The target is a thioredoxin-like fold domain-containing protein from Saccharomycetales.

Target sequence: MVSPKYAKSHILKIGNPTNPISVQLYLDYACPFSAKIFKKIDTELIPKLESKHRDAIQFEFLNVIQPWHPTSAIIHEVAIGYAKVYPENFWKYSAVLFDNTPNFYDVPMYDLSRKEITQKLINLAVDKLGADEAKLWEVLKIHEDNSGTDVTKDLKYFTRYHRTTGVHVTPTVFVDGIVVPNLESSTPVDKMVEILETFL

Starting nanobody (VHH), numbered sequentially along the chain: EVQLVESGGGLVQTGDSLRLSCAASGSISGLKYMAWFRQAPGKQRELVARVRGDGSTGYADFAKVRFTISRDTAKQTVYLQMSSLRPEDTAVYYCAVVVRWGPYWGQGTQVTVSS

Co-folded model of the target and the binder:
Amino acid sequence: MVSPKYAKSHILKIGNPTNPISVQLYLDYACPFSAKIFKKIDTELIPKLESKHRDAIQFEFLNVIQPWHPTSAIIHEVAIGYAKVYPENFWKYSAVLFDNTPNFYDVPMYDLSRKEITQKLINLAVDKLGADEAKLWEVLKIHEDNSGTDVTKDLKYFTRYHRTTGVHVTPTVFVDGIVVPNLESSTPVDKMVEILETFL
Amino acid sequence: EVQLVESGGGLVQTGDSLRLSCAASGSISGLKYMAWFRQAPGKQRELVARVRGDGSTGYADFAKVRFTISRDTAKQTVYLQMSSLRPEDTAVYYCAVVVRWGPYWGQGTQVTVSS
């Protein structure tokens, strides 16, 4: 389970559970298959679970930065920065980011600086979710002493988390710390429900 | 710390039955469920069946008809009764005790079903 520090932003509870099964989603915003499974979970699976299995399930978002997606680190930094300012909207911002994944592929980003890419990601939060640009820049500004941003320690936390777990492929789904390979981007929603029901 | 010891595996023929046992030693705090998983050669580990503290059970589709999970709370032991075994049931079967922090695993017991 993620640290309590990230519970408001990175844990989505279905209903008001007391001892839920924990569905852990290891996702990279720059991965097309991560986008596919997240959209299916967010728009189809979660509504079904709210109707069928209230108070039994929670989801955890586990940030994975794949280094062969050079922009990925910046995307996750801004997303976690957003979570620090607007923790209860982190899932909504993640949905916005996954809808825009192709805009952050190598070719569109090749000639942009780190600051320009950060600004584009902040602009998405402003335009889609009404975020305060100045508040986001406050946590995303670079420190003069080469220590990164206010988000750098959080990036280190999530990177250590998936490396210690042994997750190197996205998307990867765990239930209660056990990998569930049949929960993948191509899995039909009704089958996802059936798989989760075996753990309930 | 919890230690798990599986027993009851072996070589059997198609149509046979086997009963697997798993004894847990040590204090179990925060139990979610006890379970059986299996791993066939070249495949990932998959859930077979689980039993919660309240006795409720759950089964993977392939196990729903042919396998029965049960437990003896006093002995901290979980059982898997397997019937009508098929060659495709050949795997290492692992016992798990799943708590809030994740699973404890046994060493596994081999089940081999010949034609």

All structures and binding outcomes described here are computed predictions, not measurements.

Step 1 puts serine in place of Pro103, in the binder's CDR3. Predicted binding is reduced relative to the starting design, which serves as the baseline. Serine exchanges a rigid, nonpolar ring for a small hydroxyl group and a freer backbone. Neither design is placed reliably on the target, however, so no contact explains the difference. Pro103 stays.

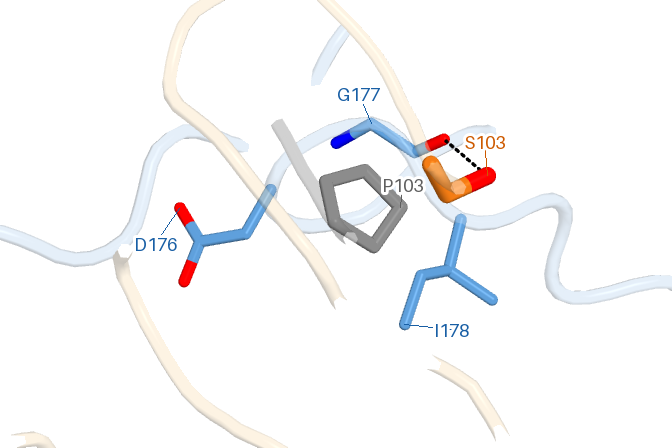
Serine (new side chain, orange) in place of binder Pro103 (old side chain, gray), with target Asp176, Gly177 and Ile178 in blue. Dashes in these pictures mark polar contacts in a single prediction; only those that persist from model to model count as bonds in the text.

Step 2, glycine in place of Arg50 in CDR2, is computed to be unfavorable. The binder gives up a long, positively charged side chain that can donate hydrogen bonds. Its position on the target is uncertain both before and after, so the loss cannot be traced to a particular partner. The baseline keeps Arg50.

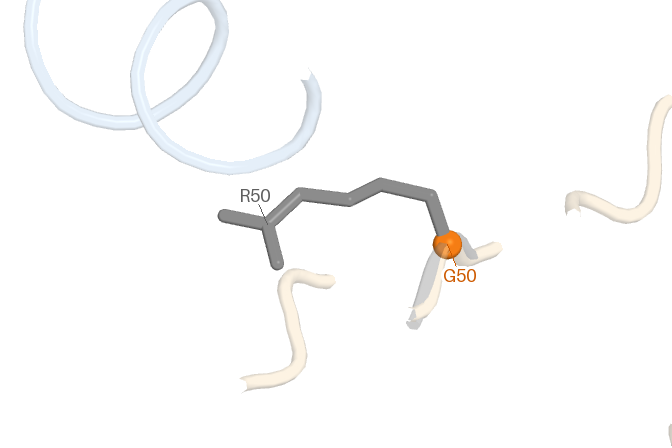
Glycine in place of binder Arg50, with the designs superposed.

Step 3 combines glycine in place of Arg50 and glutamate in place of Arg52, both in CDR2, with glycine in place of Pro103 in CDR3. Predicted binding is reduced. The substitutions make CDR2 more negative and may loosen both loops, but there is still no dependable pose in which to judge them, and their effects cannot be separated. The starting design remains the baseline.

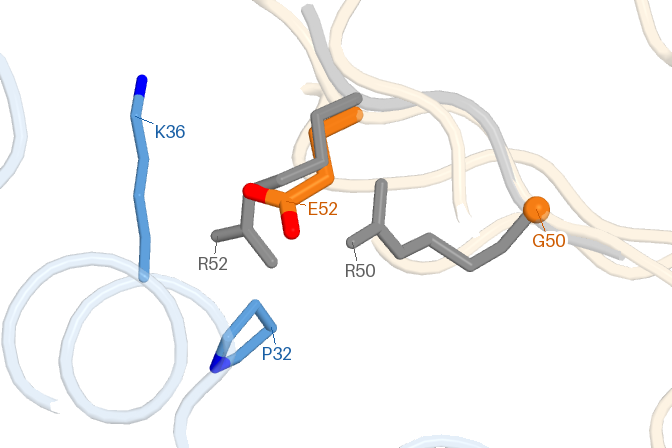
Glutamate in place of binder Arg52 and glycine in place of Arg50, superposed near target Pro32 and Lys36.

Step 4 introduces methionine in place of Tyr33 in CDR1, threonine in place of Tyr59 in CDR2 and leucine in place of Val99 in CDR3. Predicted binding is greatly improved, and the nanobody now takes up a defined position. Binder Met33 rests against target Ile178 and Phe199, nonpolar partners well suited to its flexible, hydrophobic side chain. Binder Thr59 only grazes target Thr198, and Leu99 makes no lasting contact with the target. The methionine offers the most visible explanation, but this step alone cannot divide the credit. All three substitutions enter the new baseline.

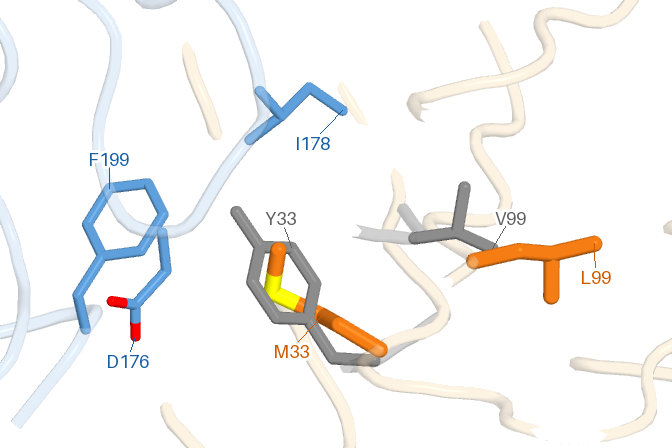
Methionine in place of binder Tyr33 and leucine in place of Val99, superposed near target Asp176, Ile178 and Phe199.

Step 5 places arginine in place of Thr59 and is computed to be strongly unfavorable. Like the threonine, the arginine just brushes target Thr198, so the contacts do not account for the drop. One possibility is that a long, charged side chain is harder to accommodate at this edge of the interface than a compact, neutral one. Thr59 is retained.

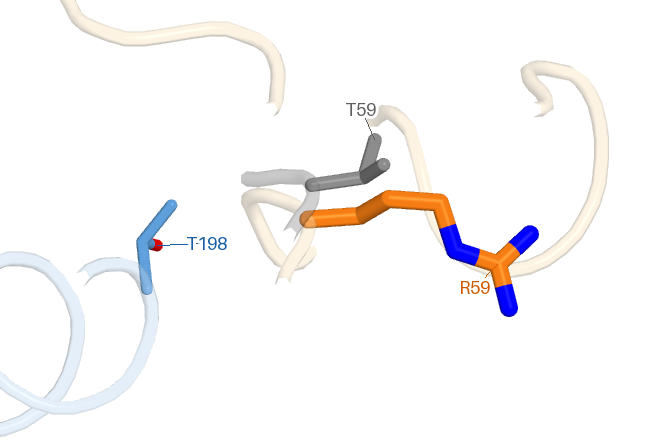
Arginine in place of binder Thr59, beside target Thr198.

In step 6, tyrosine in place of Thr59 restores the starting residue, and predicted binding is sharply reduced. This happens even though Tyr59 forms a backbone hydrogen bond to target Thr198, where threonine makes only a glancing contact. An added hydrogen bond is thus no guarantee of a better design. The reversal shows that Thr59 contributes to the gain in step 4 and, together with the arginine result, suggests that bulk is unwelcome here. The baseline is kept.

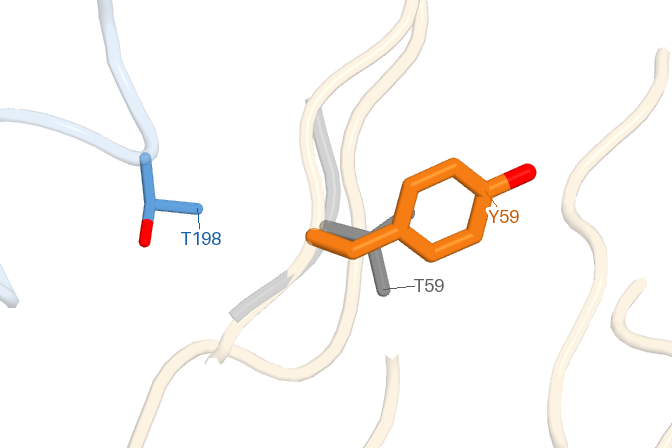
Tyrosine in place of binder Thr59, beside target Thr198.

Step 7, valine in place of Ser56 in CDR2, is computed to be favorable. Neither residue touches the target consistently. Elsewhere, binder Arg52 loses its salt bridge with target Asp176 and its hydrogen bond to the backbone of target Phe199, so those interactions appear dispensable. The contacts do not explain the gain, although the branched valine may influence the shape of the loop. Val56 is carried forward.

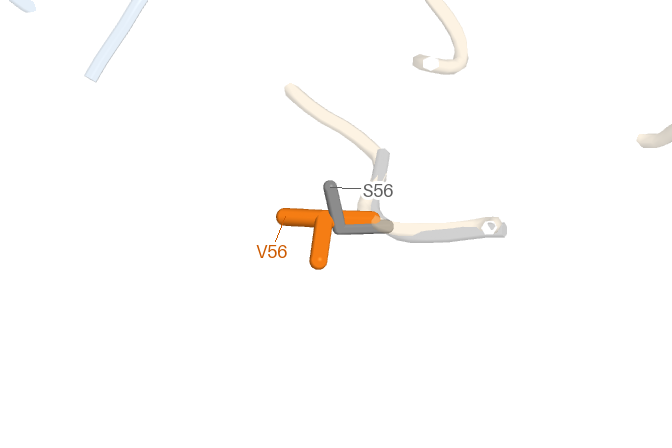
Valine in place of binder Ser56.

With phenylalanine in place of Pro103 in step 8, predicted binding is greatly reduced. In the baseline, this CDR3 proline lies against target Ile178, whereas the variant has no reliable placement at all. Phenylalanine is also nonpolar, so hydrophobicity alone seems insufficient. The compact ring of proline, or the restraint it imposes on the backbone, probably matters, which would also fit the result with serine in step 1. Pro103 stays.

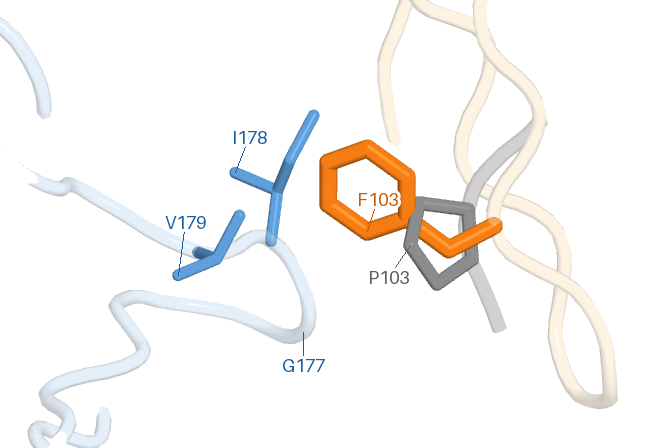
Phenylalanine in place of binder Pro103, superposed near target Gly177, Ile178 and Val179.

Step 9 brings together leucine in place of Lys32 in CDR1, methionine in place of Arg50 and tyrosine in place of Thr59. The combination is computed to be strongly unfavorable, and the pose becomes uncertain. In the baseline, Lys32 has no persistent target contact and Thr59 only a marginal one. Binder Arg50, by contrast, hydrogen bonds to the backbone of target Thr198, Phe199 and Leu200 while lying against Phe199. Methionine could offer similar packing but cannot donate those hydrogen bonds. Since Tyr59 is already damaging alone, the loss cannot be assigned to position 50. None of the three is kept.

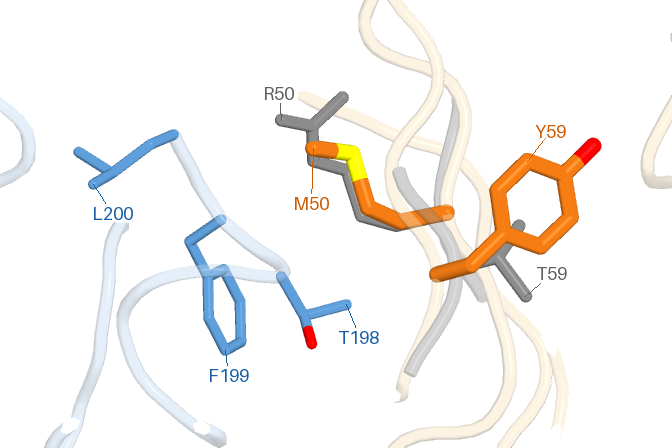
Methionine in place of binder Arg50 and tyrosine in place of Thr59, superposed near target Thr198, Phe199 and Leu200.

Step 10 puts tyrosine back in place of Met33, and predicted binding is reduced by a wide margin. The baseline methionine nestles among target Asp176, Ile178 and Phe199; with tyrosine, the nanobody no longer settles into a clear position. A broad, rigid ring probably cannot follow a surface to which the pliable methionine adapts. This reversal shows that Met33, like Thr59, is an important part of the change made in step 4, and it remains in the baseline.

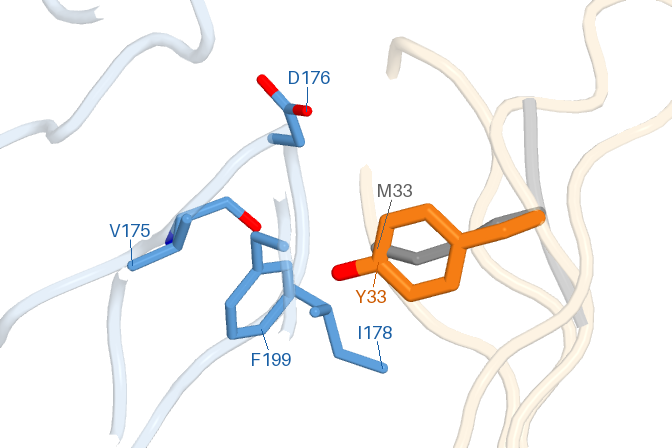
Tyrosine in place of binder Met33, superposed near target Val175, Asp176, Ile178 and Phe199.

Isoleucine in place of Met33, in step 11, is computed to be highly unfavorable. The nanobody still has a defined pose, but Ile33 only skims target Ile178 and Phe199, and the contact with target Asp176 disappears. Isoleucine is hydrophobic and close to methionine in volume, yet it is shorter and branches next to the backbone. The likely lesson is that this position needs reach and flexibility as well as nonpolar character. Met33 is retained.

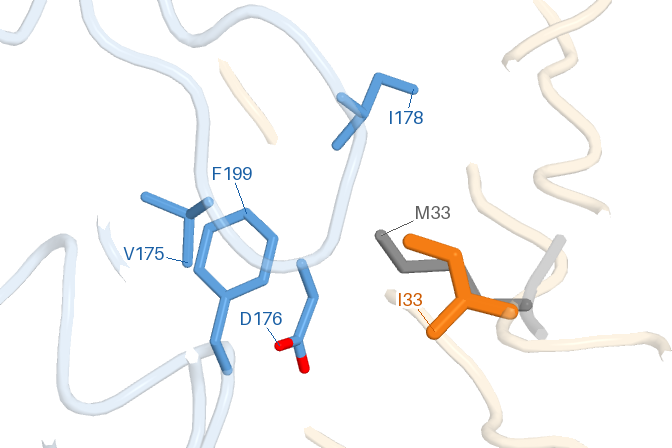
Isoleucine in place of binder Met33, with target Val175, Asp176, Ile178 and Phe199.

Step 12 introduces proline in place of Arg50. Predicted binding is greatly reduced, and no dependable pose remains. Proline cannot reproduce the arginine's hydrogen bonds to the target backbone from Thr198 to Leu200, and it has little reach toward target Phe199. It may also distort the binder's own backbone at the start of CDR2, so both lost contacts and altered structure could contribute. The baseline stands.

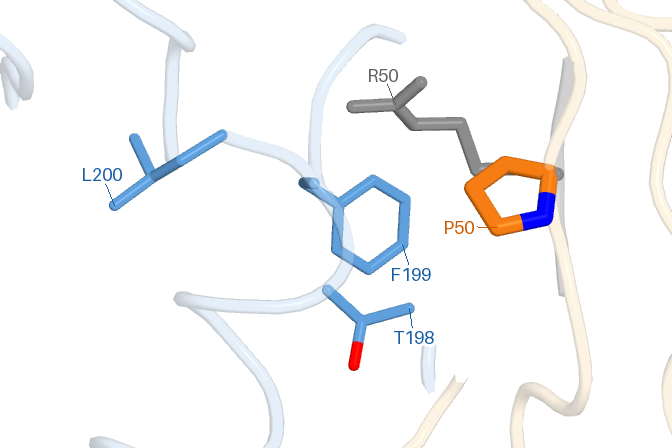
Proline in place of binder Arg50, superposed near target Thr198, Phe199 and Leu200.

In step 13, asparagine in place of Thr59 is computed to be unfavorable. Both residues make only slight contact with target Thr198, which leaves the difference unexplained. The penalty is milder than those for arginine and tyrosine, consistent with a preference for small side chains. The branched shape of threonine may also support the local backbone better. Thr59 stays.

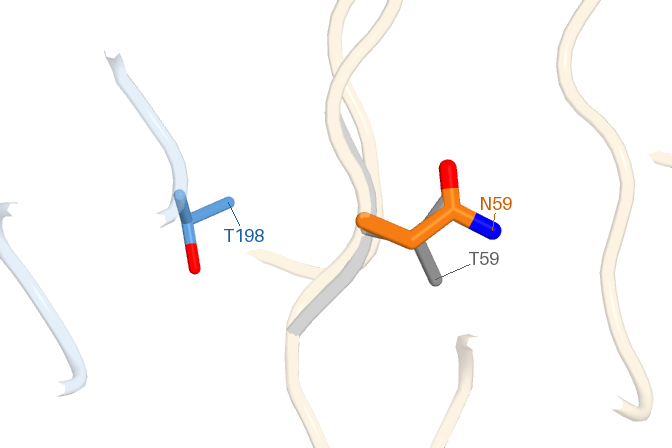
Asparagine in place of binder Thr59, beside target Thr198.

With aspartate in place of Arg50 in step 14, predicted binding is severely reduced, and the nanobody cannot be placed with confidence. Arginine presumably donates its hydrogen bonds to backbone oxygens of target Thr198, Phe199 and Leu200. Aspartate is short, negatively charged and itself an acceptor, making it a poor partner for those atoms. Every replacement tried here lacks arginine's combination of length and donor groups, which may be why each fares worse. Arg50 is kept.

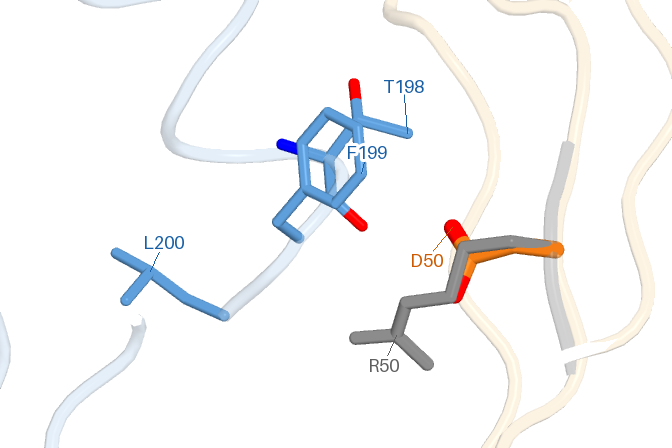
Aspartate in place of binder Arg50, superposed near target Thr198, Phe199 and Leu200.

Step 15 puts serine in place of Trp101 in CDR3, and predicted binding is improved. Neither side chain has a stable contact with the target. The new contact appears elsewhere, where binder framework residue Asp61 comes to rest against target Glu194. Both are negatively charged, so this is not an obvious source of the gain. Removing a bulky ring may instead let CDR3, or the whole nanobody, sit a little differently. Ser101 joins the baseline.

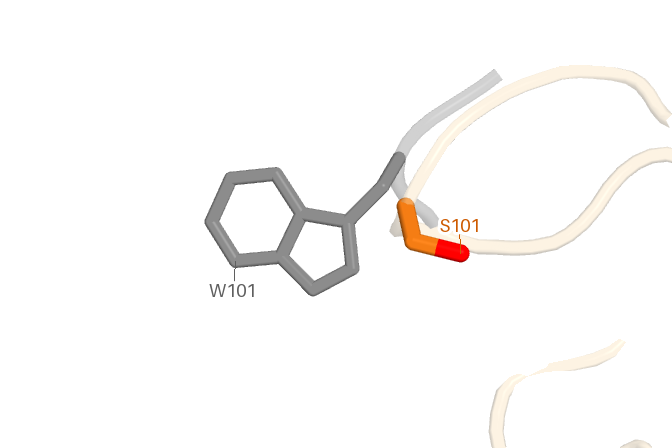
Serine in place of binder Trp101.

Step 16 combines glutamate in place of Ser29 in CDR1, tyrosine in place of Met33 and tyrosine in place of Thr59. The set is computed to be strongly unfavorable, leaving no well-defined complex. In the baseline, Ser29 does not engage the target, Met33 lies against target Asp176, Ile178 and Phe199, and Thr59 grazes target Thr198. Each tyrosine is very costly alone, so the two could account for the result, and the effect of Glu29 remains unknown. The baseline is unchanged.

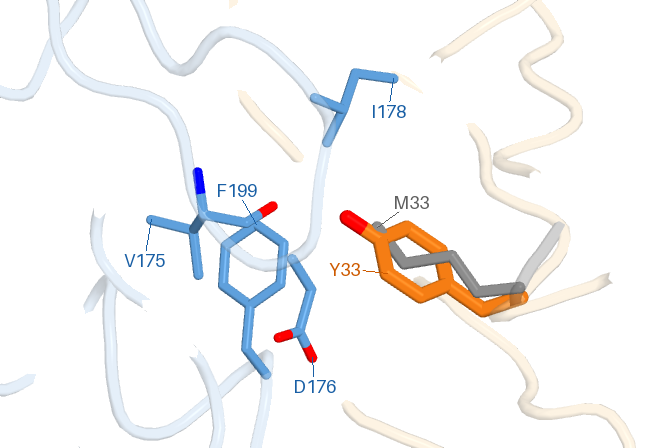
Tyrosine in place of binder Met33, superposed near target Val175, Asp176, Ile178 and Phe199.

The best design overall is the one from step 15. It carries Met33, Val56, Thr59, Leu99 and Ser101, its interface is modelled with confidence, and its predicted binding is greatly improved over the start.

Final sequence: EVQLVESGGGLVQTGDSLRLSCAASGSISGLKMMAWFRQAPGKQRELVARVRGDGVTGTADFAKVRFTISRDTAKQTVYLQMSSLRPEDTAVYYCAVVLRSGPYWGQGTQVTVSS

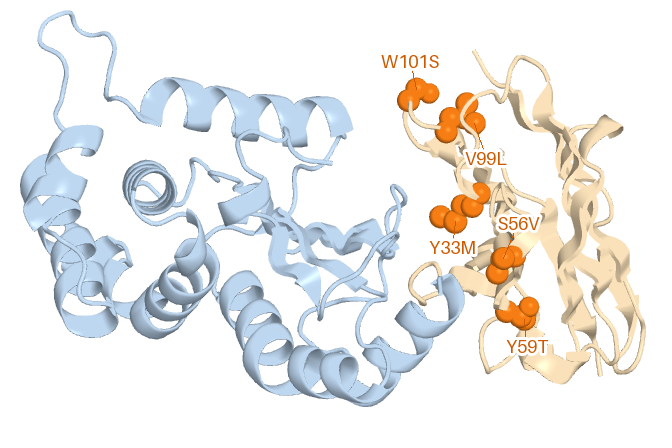
The whole final complex, with the target in pale blue, the binder in pale orange and the side chains that differ from the start as orange spheres.

The predictions favor a binder that covers the nonpolar patch around target Ile178 and Phe199 and offers hydrogen bonds to the nearby backbone from Thr198 to Leu200. Three binder positions stand out in this role. Position 33 is best served by the long, flexible, nonpolar methionine. Position 50 favors arginine, which reaches the target backbone while lying against Phe199. Position 103 favors a compact proline against target Ile178.

Other binder residues, mostly in the framework, complete the modelled interface, although no step tests them. Phe37, Val98 and Trp105 gather around target Ile178, with Val98 also meeting target Gly177. Leu47 covers target Thr198 and Phe199, while Gln44 and Arg45 lie against target Pro181, with Gln44 extending to target Asn182. Binder Asp61 sits close to the like charge of target Glu194, a pairing whose value is unknown.

At the edge of the interface, the predictions prefer a small threonine at binder position 59. Away from direct contact, they favor valine at 56 and serine at 101, while the separate contribution of Leu99 is unresolved. The choices to avoid, by the same predictions, are tyrosine or isoleucine at 33, side chains at 50 that give up arginine's reach and hydrogen bonds, serine or phenylalanine at 103, and larger residues at 59, especially arginine and tyrosine.